# Substitutions in a minibinder against the poly-beta-hydroxybutyrate-responsive repressor

The target is the poly-beta-hydroxybutyrate-responsive repressor from the Terrabacteria group.

Target sequence: MAEKDDKDKKAREEELREKAGKANARPKNWMVPFLLLCLREWNSYGYELMERMTAFGFGAMNPGTLYRVLRQMERDGMVSSRWETSGDGPARRVYSITDVGEAYLRFWADSLEQYRRMTDTFFRLYTGRSPEREEE

Starting minibinder sequence: SLLRVFEDYEEENDVNFAKLDAVLKDPNSSSAEKARRLEDILDAQKASSAKVDAALAAGVGLFDDDQ

All structures and effects on binding described here come from computational prediction, and none has been measured in an experiment.

## 1. Mutant D53S

D53S, in helix 2 of the binder, is predicted to be harmful relative to the starting design, which serves as the baseline. Binder D53 forms a hydrogen bond with target Q114 and a salt bridge with target R117. The mutant cannot be placed reliably on the target, so the contacts of S53 are unknown. Serine is shorter than aspartate and uncharged, making loss of the attraction to the arginine a plausible cause. The baseline keeps D53.

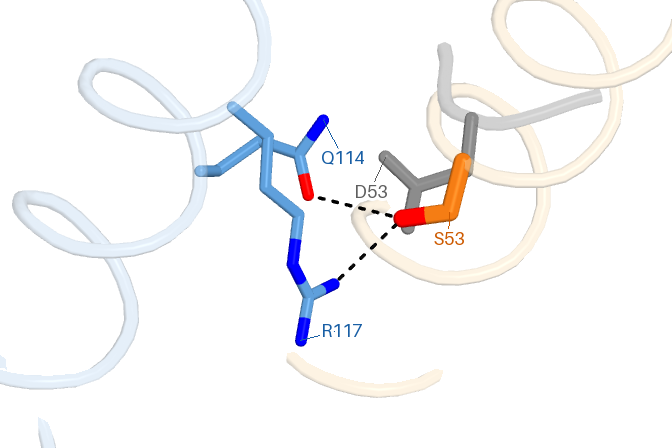
Binder substitution D53S beside target Q114 and R117, with the old side chain in gray, the new one in orange and target residues in blue. These views use one predicted model apiece and draw its polar contacts as dashes; the description keeps to bonds found in a majority of the models.

## 2. Mutant D14N+S31Y

D14N+S31Y is computed to be roughly neutral. In helix 1, binder D14 only grazes target R26, and N14 has no consistent partner. In helix 2, binder S31 lies at the edge of target V100, whereas Y31 rests against it and hydrogen bonds to the backbone of target D99. Binder L38 also reaches V100, but binder K34 and A35 lose their packing on this patch. The tyrosine appears to trade existing contacts for others of similar worth, and neither substitution is retained.

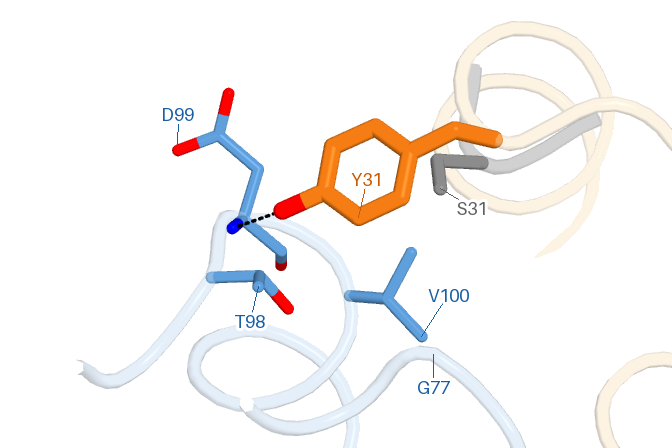
Binder substitution S31Y with target G77, T98, D99 and V100.

## 3. Mutant E39D+Q45H

E39D+Q45H, a pair in helix 2, is expected to help. Binder D39 preserves the salt bridge that E39 makes with target R106, and binder H45 lies against target F107 as Q45 does. Elsewhere, binder K34 loses a hydrogen bond to the backbone of target D76.

These contacts do not explain the gain. A histidine ring may suit the target phenylalanine, or the shorter acid may give up less flexibility when it pairs, but neither substitution is tested alone. The double mutant becomes the baseline.

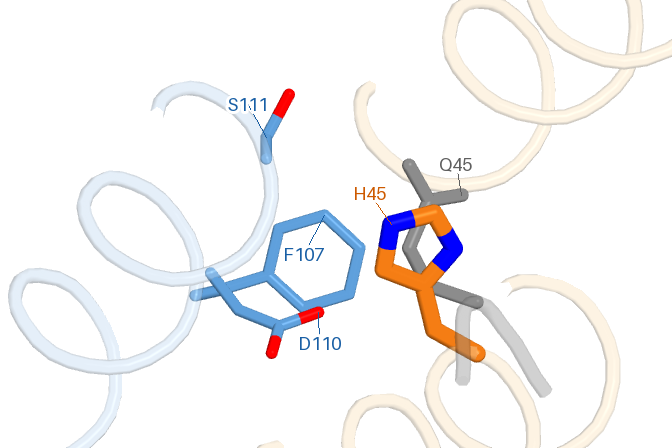
Binder substitution Q45H near target F107, D110 and S111.

## 4. Mutant L38N

L38N is predicted to destabilize the complex severely. Binder L38, in helix 2, packs against target A103 and Y104, while N38 only brushes A103. The binder also shifts on the target: its N13, F17 and K19 find new contacts, but its D14 separates from target R26 and its L24 from target D76. A polar amide is probably a poor match for this nonpolar patch, and the movement suggests that leucine helps to seat the whole binder. L38 stays.

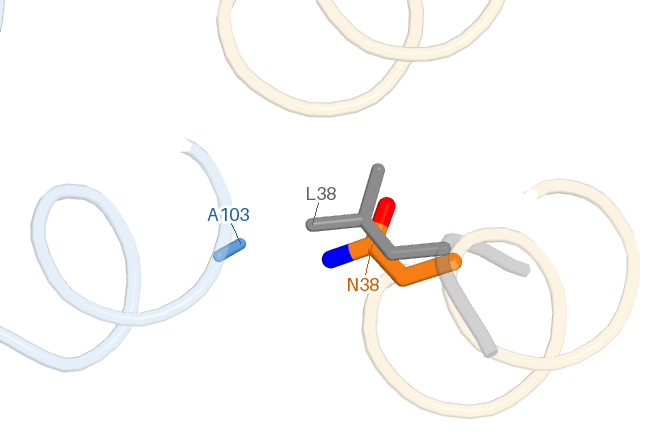
Binder substitution L38N next to target A103, with the old binder superimposed on the new pose.

## 5. Mutant Y9D

The helix 1 substitution Y9D is computed to be unfavorable. The ring of binder Y9 spreads across target Q114, Y115 and M118. Of these, D9 keeps only M118, and it adds a salt bridge to target R26 while binder D14 loses its own bridge to that arginine. The mutant thus seems to give up broad aromatic packing merely to relocate a charge pair. New contacts between binder H45 and target D110 do not make up the difference, and the baseline is unchanged.

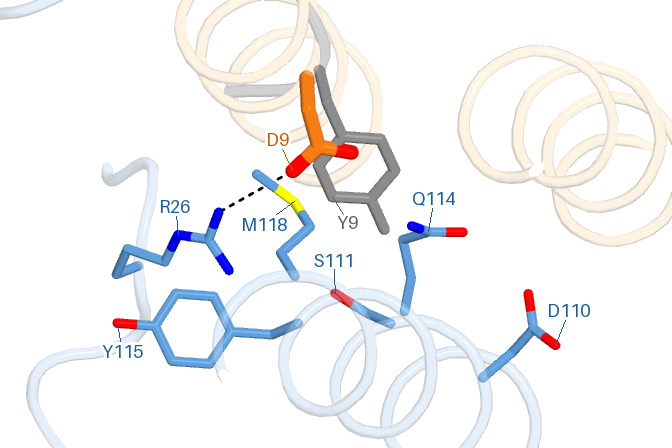
Binder substitution Y9D among target residues including R26, Q114, Y115 and M118.

## 6. Mutant L56I

L56I is predicted to be helpful. Binder L56, in helix 2, touches target M118 and T121, whereas I56 touches only T121. Binder F17 gains a contact with target K28, binder D14 disengages from target R26, and binder D53 loses its packing against target R117. The contacts offer no clear reason for the improvement, although isoleucine, which branches closer to the backbone, may fit this site more comfortably. I56 joins D39 and H45 in the baseline.

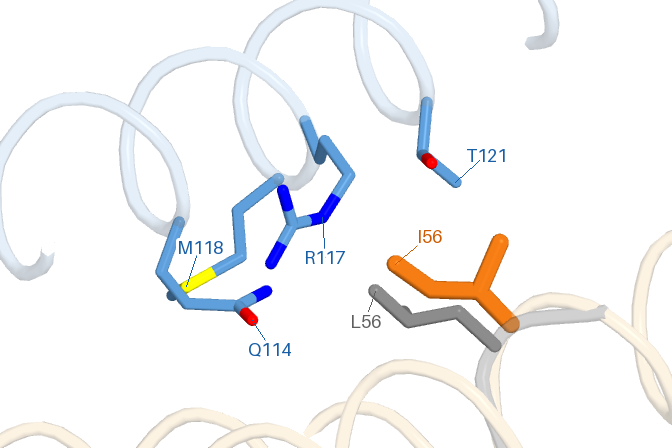
Binder substitution L56I with target Q114, R117, M118 and T121.

## 7. Mutant N13L+Q67E

N13L+Q67E is predicted to stabilize the complex. In helix 1, binder N13 hydrogen bonds to target S111. L13 gives up that bond and nestles among target R26, F107, S111 and Y115. About a helical turn away, binder E10 gains a salt bridge and a backbone hydrogen bond with target R26, plus a hydrogen bond to target Y115. Binder F17 loses its contact with target K28.

Position 67, at the end of the binder's terminal loop, has no lasting contact as either residue. Nonpolar packing by L13 is therefore the likelier source of the gain, though no mutant isolates it. Both substitutions are carried forward.

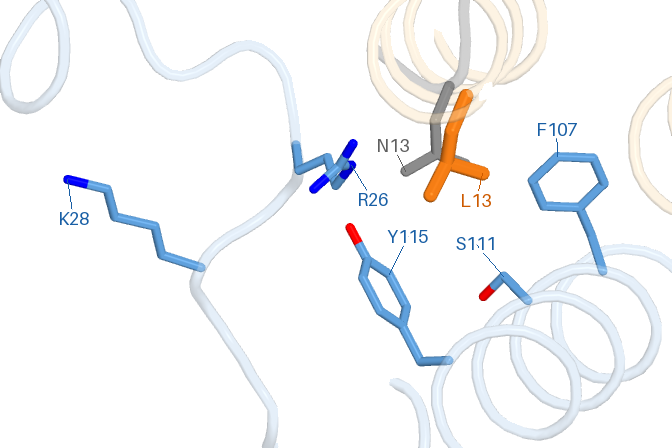
Binder substitution N13L with target R26, K28, F107, S111 and Y115.

## 8. Mutant F17I+L20S

F17I+L20S is expected to hurt considerably. Binder F17 contacts target R26 and P27 in a loop and F107 and W108 in a helix, but I17 reaches only F107. Farther along helix 1, binder L20 lies against target Y104 and F107, while S20 scarcely meets F107. Binder I41 and H45 pick up contacts, and binder D14 and L42 shed some. Both substitutions shrink side chains facing the target's aromatic cluster, which probably leaves it poorly covered, but their shares of the loss cannot be separated. Neither is kept.

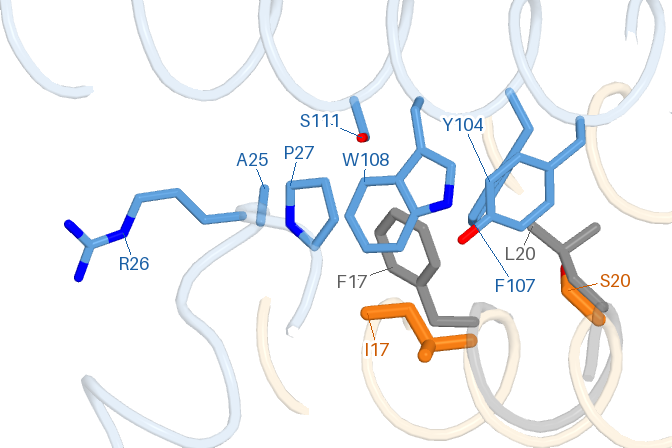
Binder substitutions F17I+L20S facing target residues including R26, P27, Y104, F107 and W108.

## 9. Mutant L42F+F63R

L42F+F63R, both in helix 2, is computed to be highly unfavorable. Binder F42 has the same target partners as L42, namely R106, F107 and D110. Binder F63 rests on target L125, whereas R63 finds no stable partner. Binder E10 and D14 also lose part of their hold on target R26, although binder K34 and H45 gain contacts. The damage could reflect the missing hydrophobic contact at position 63, crowding by the larger ring at position 42, or both. The baseline retains L42 and F63.

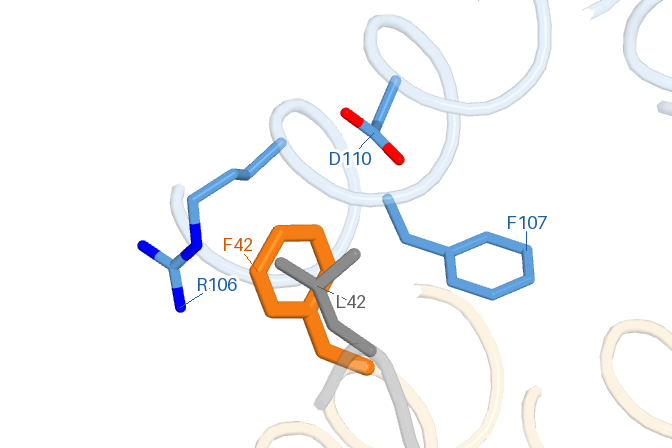
Binder substitution L42F beside target R106, F107 and D110.

## 10. Mutant A35V

A35V is predicted to be harmless, with no clear benefit. Alanine and valine at this helix 2 position both touch target D99 and V100, and elsewhere binder E10 loses its backbone hydrogen bond with target R26. The site apparently has room for the extra bulk but offers it no new partner. A35 remains in the baseline.

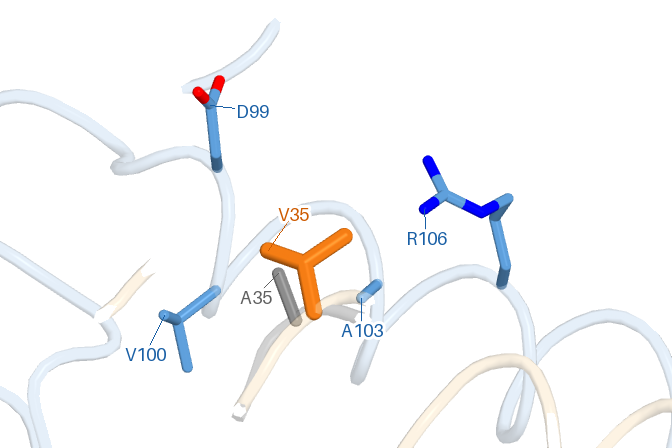
Binder substitution A35V with target D99, V100, A103 and R106.

## 11. Mutant E10R+K46R

Together, E10R+K46R are predicted to destabilize the complex. Binder E10, in helix 1, pairs with target R26 and hydrogen bonds to target Y115. R10 loses these interactions and brings a positive charge close to the target arginine. In helix 2, binder R46 forms a salt bridge with target D110, which K46 hardly reaches, and binder Y9, H45 and S49 add contacts. The charge reversal at position 10 likely outweighs these gains, and the pair is dropped.

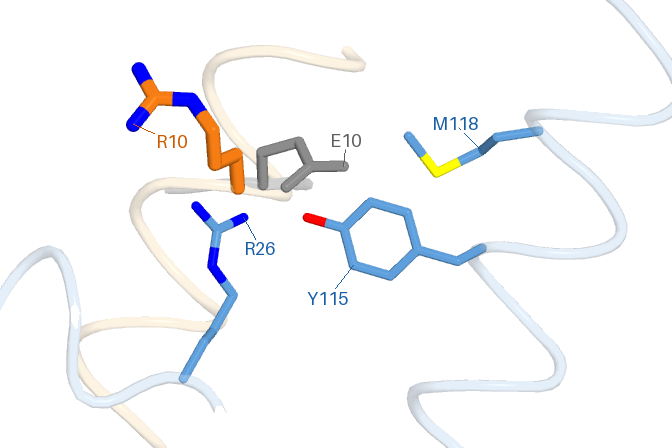
Binder substitution E10R near target R26, Y115 and M118.

## 12. Mutant N16H

N16H is expected to make little difference. Both side chains at this helix 1 position lean on target F107. Binder I41 gains a contact with F107 and binder H45 a hydrogen bond to target D110, while binder D14 loses its packing on target R26. Histidine seems to do much the same job as asparagine here, and the baseline keeps N16.

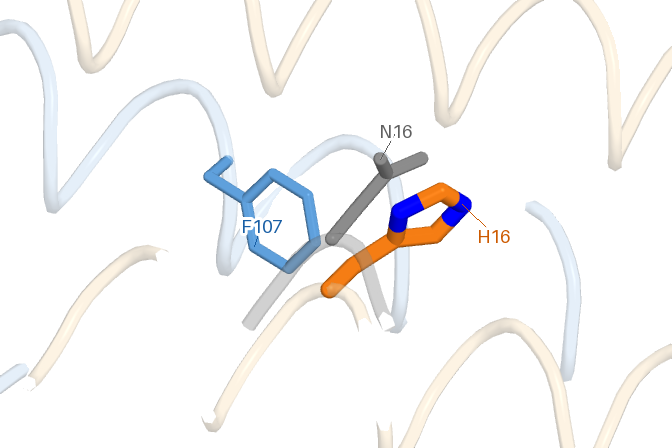
Binder substitution N16H next to target F107.

## 13. Mutant F17T+D53R

F17T+D53R is predicted to be very harmful. Of the target residues surrounding binder F17, the small, polar T17 retains only W108, and binder E10 and L13 lose contacts with target R26. In helix 2, binder R53 still touches target R117, but like charges replace the salt bridge, and the hydrogen bond to target Q114 disappears. Poorer aromatic packing and charge repulsion probably both contribute, in keeping with mutants 8 and 1. The baseline stands.

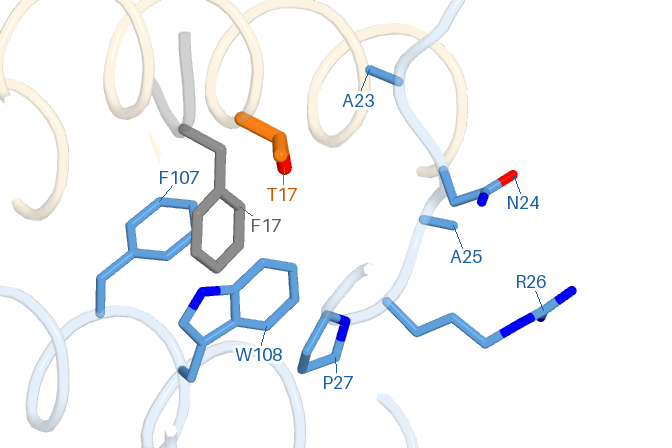
Binder substitution F17T with target residues including A25, R26, P27, F107 and W108.

## 14. Mutant L13I+F17W

The computed effect of L13I+F17W, in helix 1, is close to neutral. Binder W17 keeps all the partners of F17 and extends to target A25 and Y104. Binder I13 holds only target S111, losing the contacts of L13 with target R26, F107 and Y115. Binder E10 and D14 also lose interactions with R26. The larger ring may compensate for reduced packing at position 13, but its effect alone is unknown. Neither substitution is adopted.

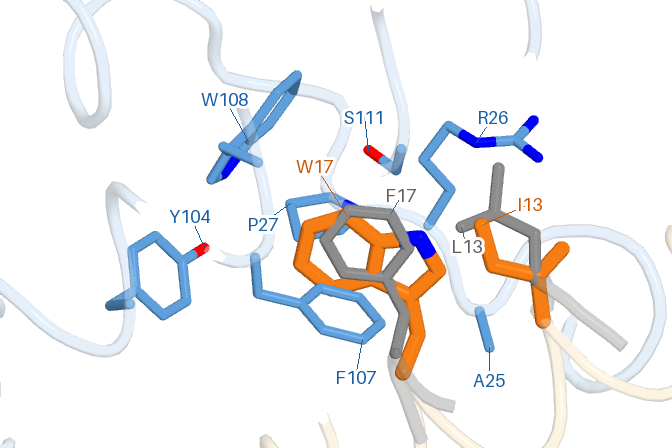
Binder substitutions L13I+F17W with target A25, R26, P27, Y104, F107, W108 and S111.

## 15. Mutant K25N+D53E

K25N+D53E is expected to hurt. Binder K25, in helix 1, forms a salt bridge with target D76, which the shorter, neutral N25 only skims. Binder E53 reproduces both the hydrogen bond of D53 to target Q114 and its salt bridge to target R117. The lost charge pair at position 25 is the more visible explanation, although a cost from the longer acid cannot be excluded. K25 and D53 both stay.

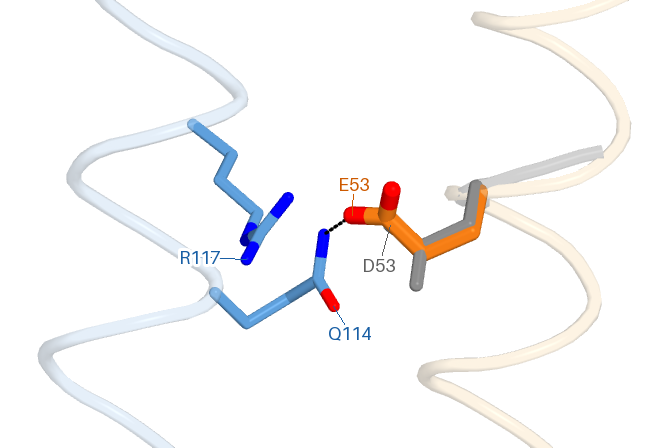
Binder substitution D53E beside target Q114 and R117.

## 16. Mutant H45Y+I56L

H45Y+I56L, in helix 2, is computed to be unfavorable. Binder Y45 reaches target D110 and S111 as well as F107, and binder L56 regains target M118 alongside T121. Binder Y9 and S49 add contacts too, but binder E10 loses its hydrogen bonds with target R26 and Y115. Restoring leucine reverses the helpful change of mutant 6 and may account for the result, leaving the effect of tyrosine unresolved. Touching more target residues evidently does not ensure a better prediction, and the pair is not kept.

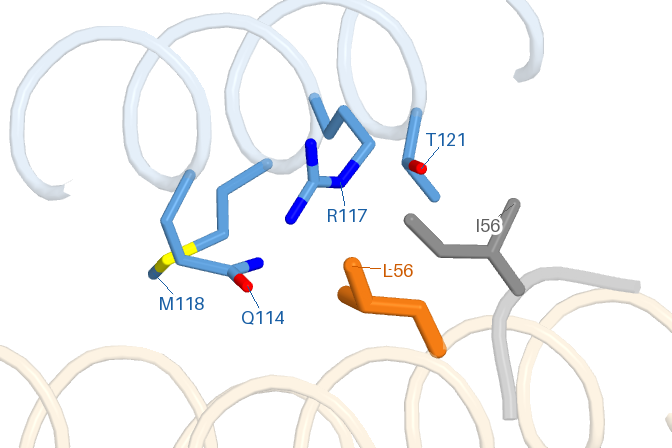
Binder substitution I56L with target Q114, R117, M118 and T121.

## Final design and target preferences

The best design overall is mutant 7, which carries N13L+E39D+Q45H+L56I+Q67E relative to the start. It is predicted to be far more favorable than the starting design, and its interface is modelled with confidence.

Final minibinder sequence: SLLRVFEDYEEELDVNFAKLDAVLKDPNSSSAEKARRLDDILDAHKASSAKVDAAIAAGVGLFDDDE

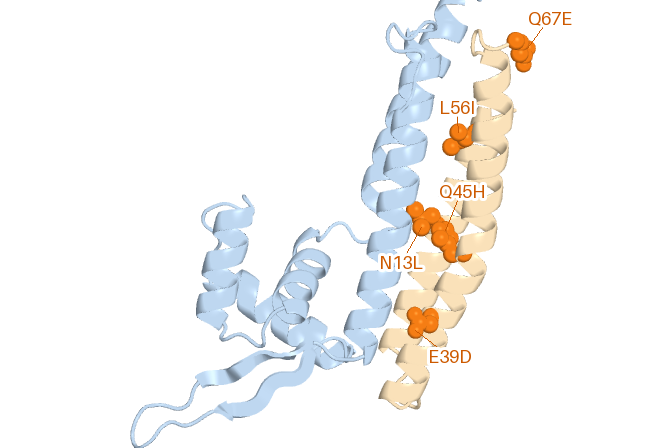
The whole final complex, with the target in pale blue, the binder in pale orange and side chains that differ from the start as orange spheres.

The predictions favor a hydrophobic binder face over target Y104, F107 and W108, built from binder L13, F17, L20, L24, L38 and L42. Support is most direct for leucine at position 38, while position 17 appears to need a large aromatic ring. Binder Y9, I56 and F63 extend the packing along the target helix from Q114 to L125, with isoleucine preferred to leucine at 56.

Around this core, the predictions favor complementary charges: binder E10 opposite target R26, binder D39 opposite target R106, binder D53 opposite target R117, and binder K25 opposite target D76. D39 is supported only jointly with binder H45, which rests on target F107. Binder positions 14, 16, 31 and 35 tolerate the substitutions tried without benefiting from them. The changes to avoid, as modelled, are small or polar side chains in the hydrophobic face, removal of the rings at binder positions 9, 17 and possibly 63, loss of the acid at 53, and positive charges facing target R26 or R117.